Designing a nanobody against a DUF4160 domain-containing protein

The target, a DUF4160 domain-containing protein from Betaproteobacteria, has the sequence: MAPTIVRDGQFRLFFFSREEKRIHVHVAHPDGEAKFWLMPEVTLAVNMGLSPLQLRQAQAVVDAHFTEIEDAWRRHFGS

The starting nanobody, numbered sequentially along its chain, is: EVQLQASGGGLVQAGGSLRLSCAASGRTSSTDSVAWFRQAPGKEREFVTAIRGIRGFTSYTDSVKGRFTISRDNAKNTVYLEMNSLKPEDTAVYYCATGFILQLEDLRRDGGYDYWGQGTQVTVSS

In silico complex, binder last:
């Protein structure tokens, strides 16, 4: 299980892929998971089982923690 | 459900300015983006500009860059379109629309927006 960057409600944010250079974050929820790109804007990359409402909530969580995720990315992957 | 009210249109001379407003009510938390589209008589509706998400990412069609500015007042649930250096080809009915934009390719597309205002006429005389 990849280490958690942030927990916000039912959402757990973590990094997964070592080979993906494009800054991203995974968002886990009891009902599924989604991957979001951070640049140039927070956008959905992959959805695995989240509803439209949950995707909106997940995107809002990523936006709210944008700087924290960006800083964690740099520390974790050195870029 | 979200209701949108577009206002601020009118008749101006070329080179003039107008400010459009798009006021939102209802379940506004269900959307994160507002766009302006316009439709001239006999032409297809076209994208003008949008503002997206909490961080306020903006996009403009090339023909309005540097002349139009989109902005947002979240306390009033209102989006503004400030139009300067107006040209006769800007003449159109301007519609505001709102939706939740998950992927940026949908930002400029009619299909990205679930709720639409009635539109406001902008007429630019030569």
């Amino acid at each position: 299980m990849a280490p958690t960057i942030v927990r916000d409600g039912q959402f757990r944010l973590f990094f997964f892929s070592r080979e993906e250079k494009r800054i991203h974050v995974h968002v886990a929820h009891p009902d599924g998971e989604a991957k979001f790109w951070l640049m140039p804007e927070v956008t959905l990359a992959v959805n695995m089982g989240l509803s439209p409402l949950q995707l909106r909530q997940a995107q809002a969580v990523v936006d709210a923690h944008f700087t924290e995720i960006e800083d964690a990315w740099r520390r974790h992957f050195g870029s | 459900e979200v209701q949108l009210q577009a206002s601020g249109g009118g008749l101006v001379q070329a080179g003039g300015s107008l400010r459009l407003s798009c006021a939102a009510s209802g379940r506004t938390s269900s959307t994160d983006s507002v766009a302006w589209f316009r439709q001239a008589p006999g032409k297809e509706r076209e994208f003008v500009t949008a503002i997206r998400g909490i961080r306020g990412f903006t996009s403009y069609t090339d023909s309005v860059k540097g002349r139009f500015t989109i902005s947002r007042d979240n306390a009033k649930n209102t989006v503004y379109l400030e139009m300067n250096s107006l040209k006769p080809e800007d003449t159109a009915v301007y519609y505001c629309a709102t939706g939740f934009i998950l992927q940026l390719e949908d930002l400029r597309r009619d299909g990205g927006y679930d709720y639409w205002g009635q539109g406001t006429q902008v007429t630019v005389s030569s």

The site on the target spans a loop (P40, E41, V42), the adjoining strand (T43, L44) and a helical surface (L55, R56, Q59, D63, F66). Every swap is made in the nanobody, on the best design so far. All structures and binding changes are computed predictions, not laboratory measurements.

The first design is R27W/D32L, in CDR1. R27 lies near the like charge of target R56, and D32 hydrogen-bonds to target Q59. With these swaps in place, the binder is predicted to underperform the starting design. The model cannot place it reliably. Losing the polar contact at 32 may outweigh any relief of repulsion, but the swaps are not separated.

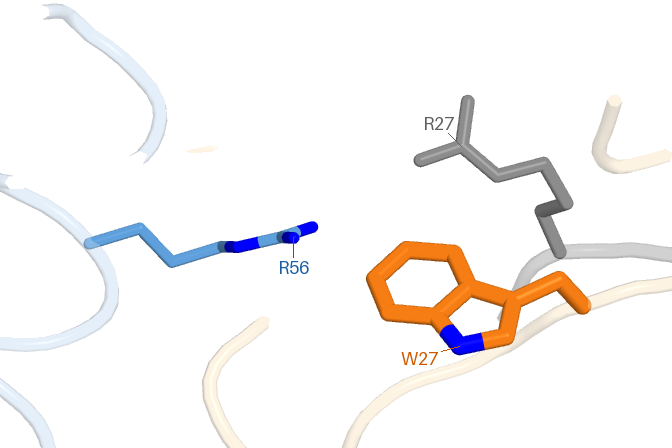
R27W, laid onto the earlier pose near target R56, with the old side chain gray, the new one orange and target residues blue. Dashes in these pictures mark polar contacts in a single prediction; only those that persist from model to model count as bonds in the text.

Next comes T31S/R52Y. T31 has no steady contact, while R52, in CDR2, forms a salt bridge with target E41 and a hydrogen bond to the target's V42 backbone. In this variant, the predicted bond with the target is weaker, and the pose is uncertain. Tyrosine cannot form that salt bridge, a plausible cause, although T31S may contribute.

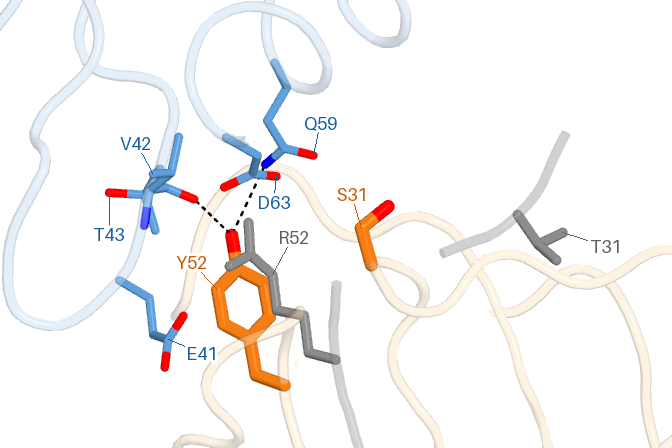
R52Y and T31S, with target E41, V42 and Q59.

L102Y changes a CDR3 leucine that rests against target L44 and L55 and makes a backbone-to-backbone hydrogen bond with L44. Predicted binding worsens, with no dependable pose. The larger, more polar tyrosine probably fits poorly between the target's leucines and may disturb the backbone pairing.

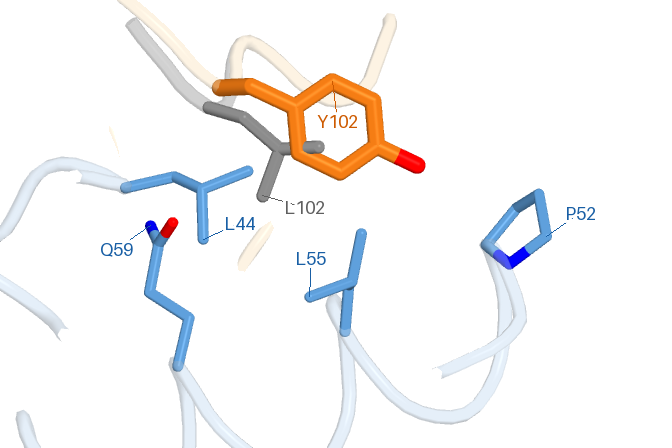
L102Y, with target L44, P52 and L55.

In R55Q/L104F, the original R55 forms salt bridges with target E41 and D63 and leans on target F66, while L104 lies against target E41 and T43. With both swaps, the binder is predicted to fall far behind the best design so far, and its placement is unclear. Glutamine gives up the charge pairing and phenylalanine adds bulk, so either could be costly.

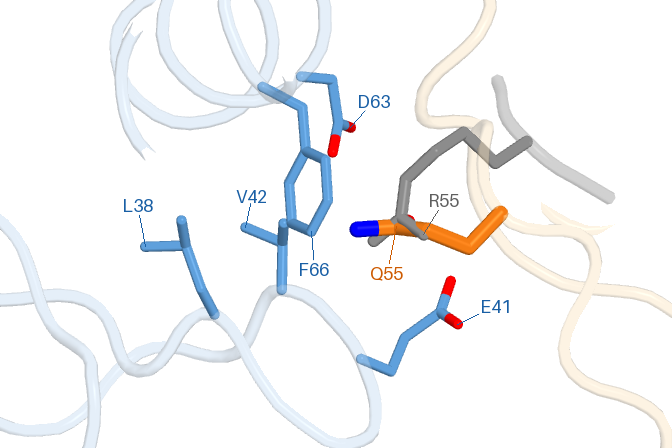
R55Q, with target E41, D63 and F66.

R52K replaces the arginine that holds target E41 and the V42 backbone. In this variant, the modelled bond is about as strong as before. K52 keeps both interactions and also nestles against E41, so either basic side chain seems to serve. Elsewhere, binder D32 gains a salt bridge to target R56, F100 reaches target L55, and the I101 backbone hydrogen-bonds to target Q59, while S30 loses its backbone hydrogen bond to R56. The swap is not carried forward from this design.

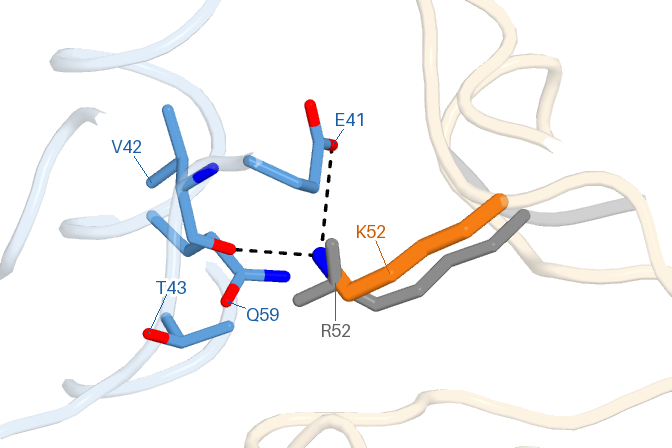
R52K, with target E41, V42 and Q59.

L104F on its own enlarges the residue lying against target E41 and T43. Predicted binding worsens, and no clear pose emerges. An aromatic ring may be too bulky here. The loss is smaller than with R55Q/L104F, which suggests that R55Q carries a cost of its own.

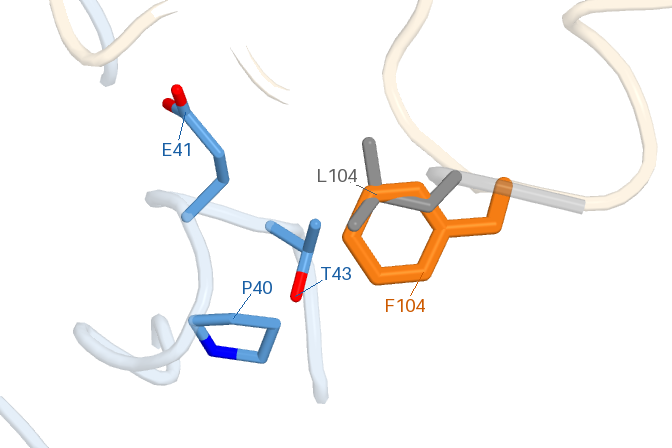
L104F, with target P40, E41 and T43.

D32Y replaces the aspartate that hydrogen-bonds to target Q59. With it in place, the binder is expected to do far worse than the best design so far, and its position is unresolved. A small acid probably suits the neighborhood of the target's positive R56 better than a large neutral ring.

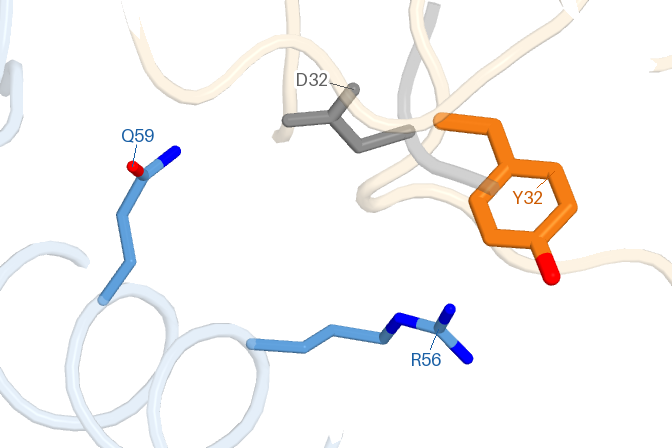
D32Y, with target R56 and Q59.

I101T/Q103I alters CDR3 residues at the fringe of the contact: I101 grazes target Q59, and Q103 grazes target T43 and L44. In this variant, the computed bond is weaker and the pose doubtful. Such light contacts do not explain the loss.

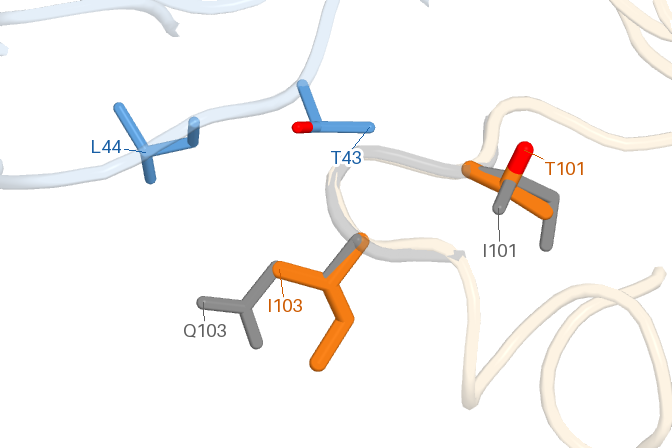
Q103I and I101T, with target T43 and L44.

In F100V/I101P, the original F100 lies across target R56 and Q59, next to I101 and its light contact with Q59. Predicted binding worsens sharply, leaving no trustworthy pose. Valine would cover less of the helix, and proline restricts the backbone and removes its amide hydrogen. Either change could be responsible.

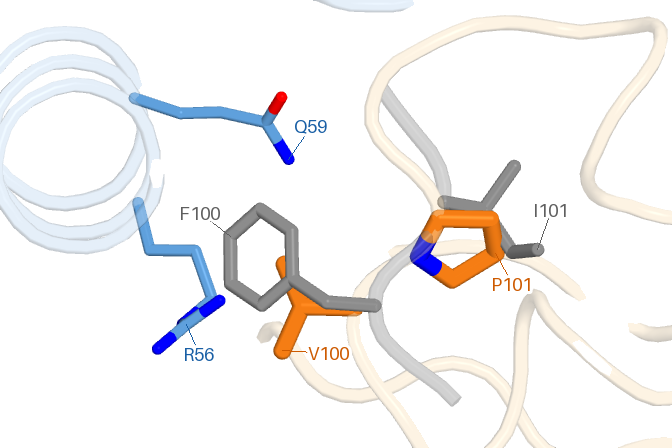
F100V and I101P, with target R56 and Q59.

L104T puts a smaller, polar residue in place of the leucine beside target E41 and T43. With this swap, the binder is predicted to underperform the best design so far, and it does not settle convincingly on the target. Since phenylalanine also loses ground, the position seems to favor leucine's size and aliphatic shape.

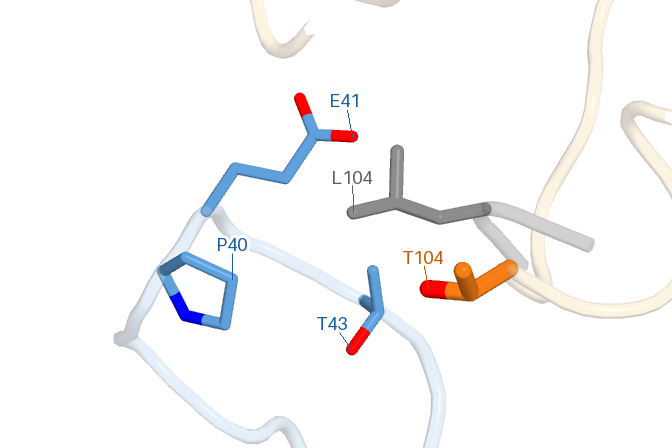
L104T, with target P40, E41 and T43.

S29I changes a CDR1 serine with no lasting target contact. In this variant, the modelled bond is weaker and the placement uncertain. The contacts offer no explanation, though an effect on loop shape is possible.

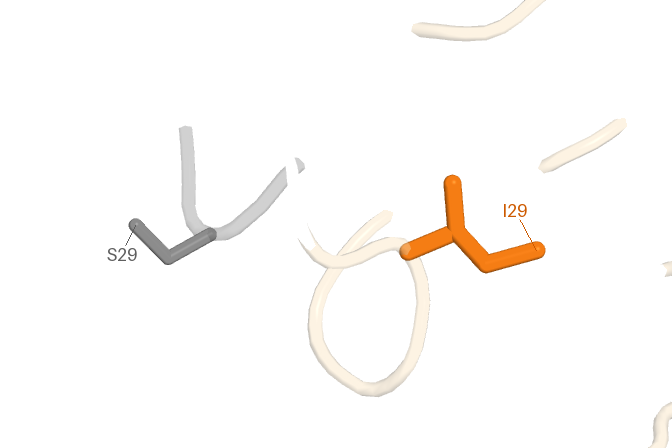
S29I, laid onto the earlier pose, with no target residue close enough to draw.

R52D/L102S replaces both the arginine holding target E41 and V42 and the leucine against target L44 and L55. Predicted binding worsens greatly, without a reliable pose. Aspartate would face the like charge of E41, and serine would give up hydrophobic contact, but the share of each is unknown.

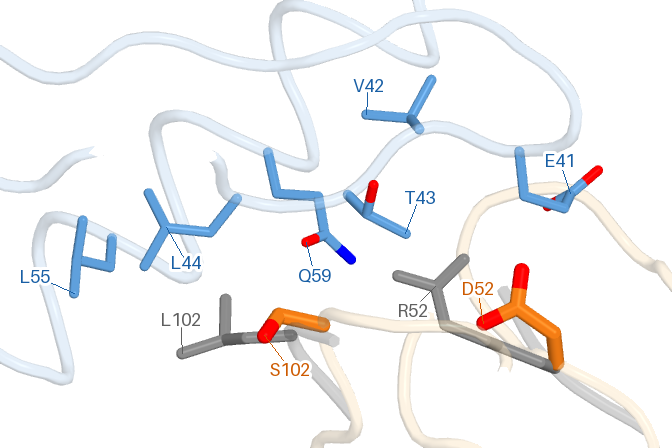
L102S and R52D, laid onto the earlier pose, with target E41, V42, L44 and L55.

In F57R/I101N, the original F57 of CDR2 rests against target E41, and I101 brushes target Q59. With these swaps, the binder is predicted to trail the best design so far by a wide margin, and the model finds no firm placement. Arginine might pair with E41, but could also crowd the binder's R52 and R55 with more positive charge. The asparagine may matter too.

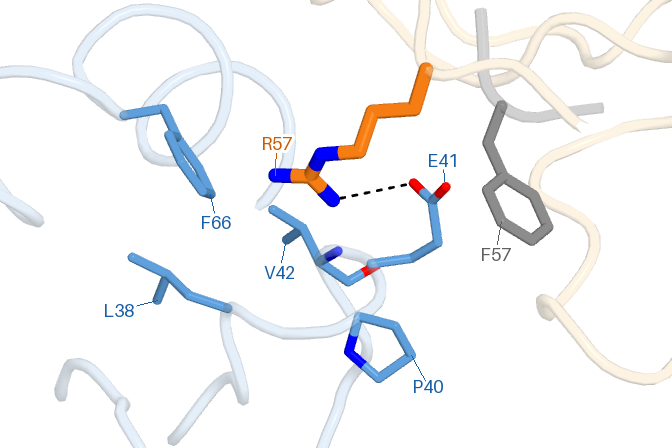
F57R, with target P40, E41 and F66.

I54P changes a CDR2 isoleucine that sits against target D63. In this variant, the predicted bond with the target is stronger. P54 keeps the D63 contact, and binder S30 loses its backbone hydrogen bond to target R56. No new contact explains the gain, but proline may stiffen the loop in a shape that presents the neighboring R55 well. This becomes the best design so far.

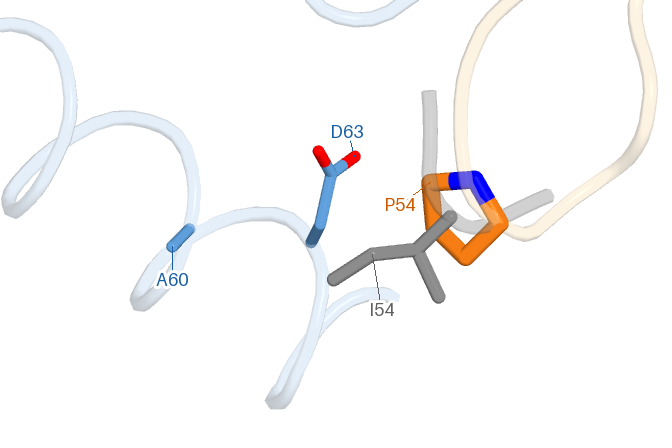
I54P, with target A60 and D63.

R52K/Q103T is made with P54 in place. Beforehand, R52 holds target E41 and the V42 backbone, and Q103 only skims target L44. Predicted binding improves greatly, and both swaps are carried forward. K52 keeps the V42 hydrogen bond, lies against E41 without the salt bridge, and adds a hydrogen bond to target Q59. T103 lightly meets target T43 and L44. The shorter lysine may fit better between the target's loop and helix. However, R52K alone made little difference in the starting design, and Q103T is not tested alone, so the gain cannot be assigned to either.

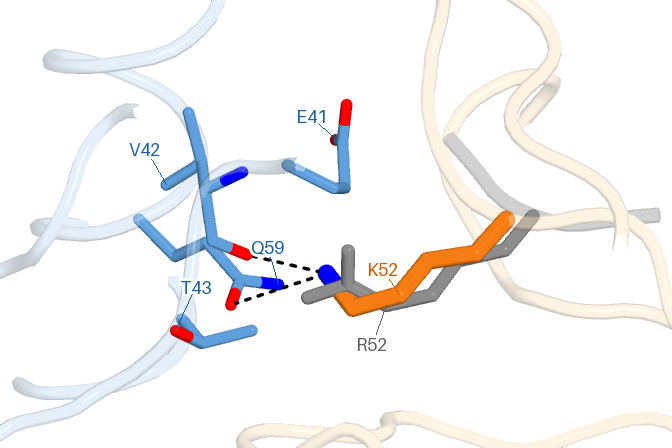
R52K, with target E41, V42 and Q59.

P54E replaces the proline resting against target D63. With glutamate in place, the binder is predicted to do far worse than the best design so far. E54 makes only glancing contact with target E41 and D63. It probably suffers repulsion from these acids, and the loop also loses proline's rigidity. P54 is retained.

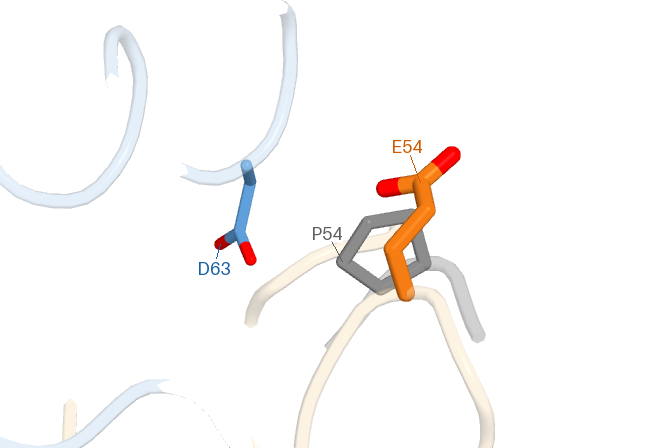
P54E, with target D63.

The best design overall carries R52K/I54P/Q103T. It is predicted to bind far better than the starting nanobody, with a confidently modelled interface, and its sequence is: EVQLQASGGGLVQAGGSLRLSCAASGRTSSTDSVAWFRQAPGKEREFVTAIKGPRGFTSYTDSVKGRFTISRDNAKNTVYLEMNSLKPEDTAVYYCATGFILTLEDLRRDGGYDYWGQGTQVTVSS

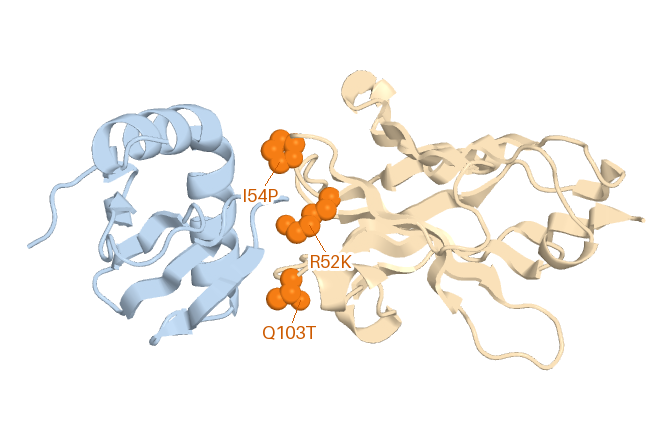
The final complex, with the target pale blue, the binder pale orange and the side chains that differ from the start as orange spheres.

The predictions favor a binder that meets the target's acidic patch with positive charge. In CDR2, R55 bridges target E41 and D63 and leans on F66, while a basic residue at 52, lysine in the best design, reaches the target's V42 backbone and Q59. Proline is the preferred residue of those tried at 54, and F57 covers target P40 and E41. In CDR1, the small, acidic D32 pairs with target R56.

In CDR3, the predictions favor hydrophobic side chains of the right size. F100 lies across target L55, R56 and Q59, and the I101 backbone hydrogen-bonds to Q59. L102 fits against target L44 and L55 while pairing with the L44 backbone, and L104 covers target P40 and T43. Threonine at 103 belongs to the best combination, though its own contribution is unknown.

The models argue against acids facing target E41 and D63, losing the charge at binder position 55, aromatic rings at 32, 102 or 104, and threonine at 104. Even a position without target contact, such as 29, cannot be assumed free to change.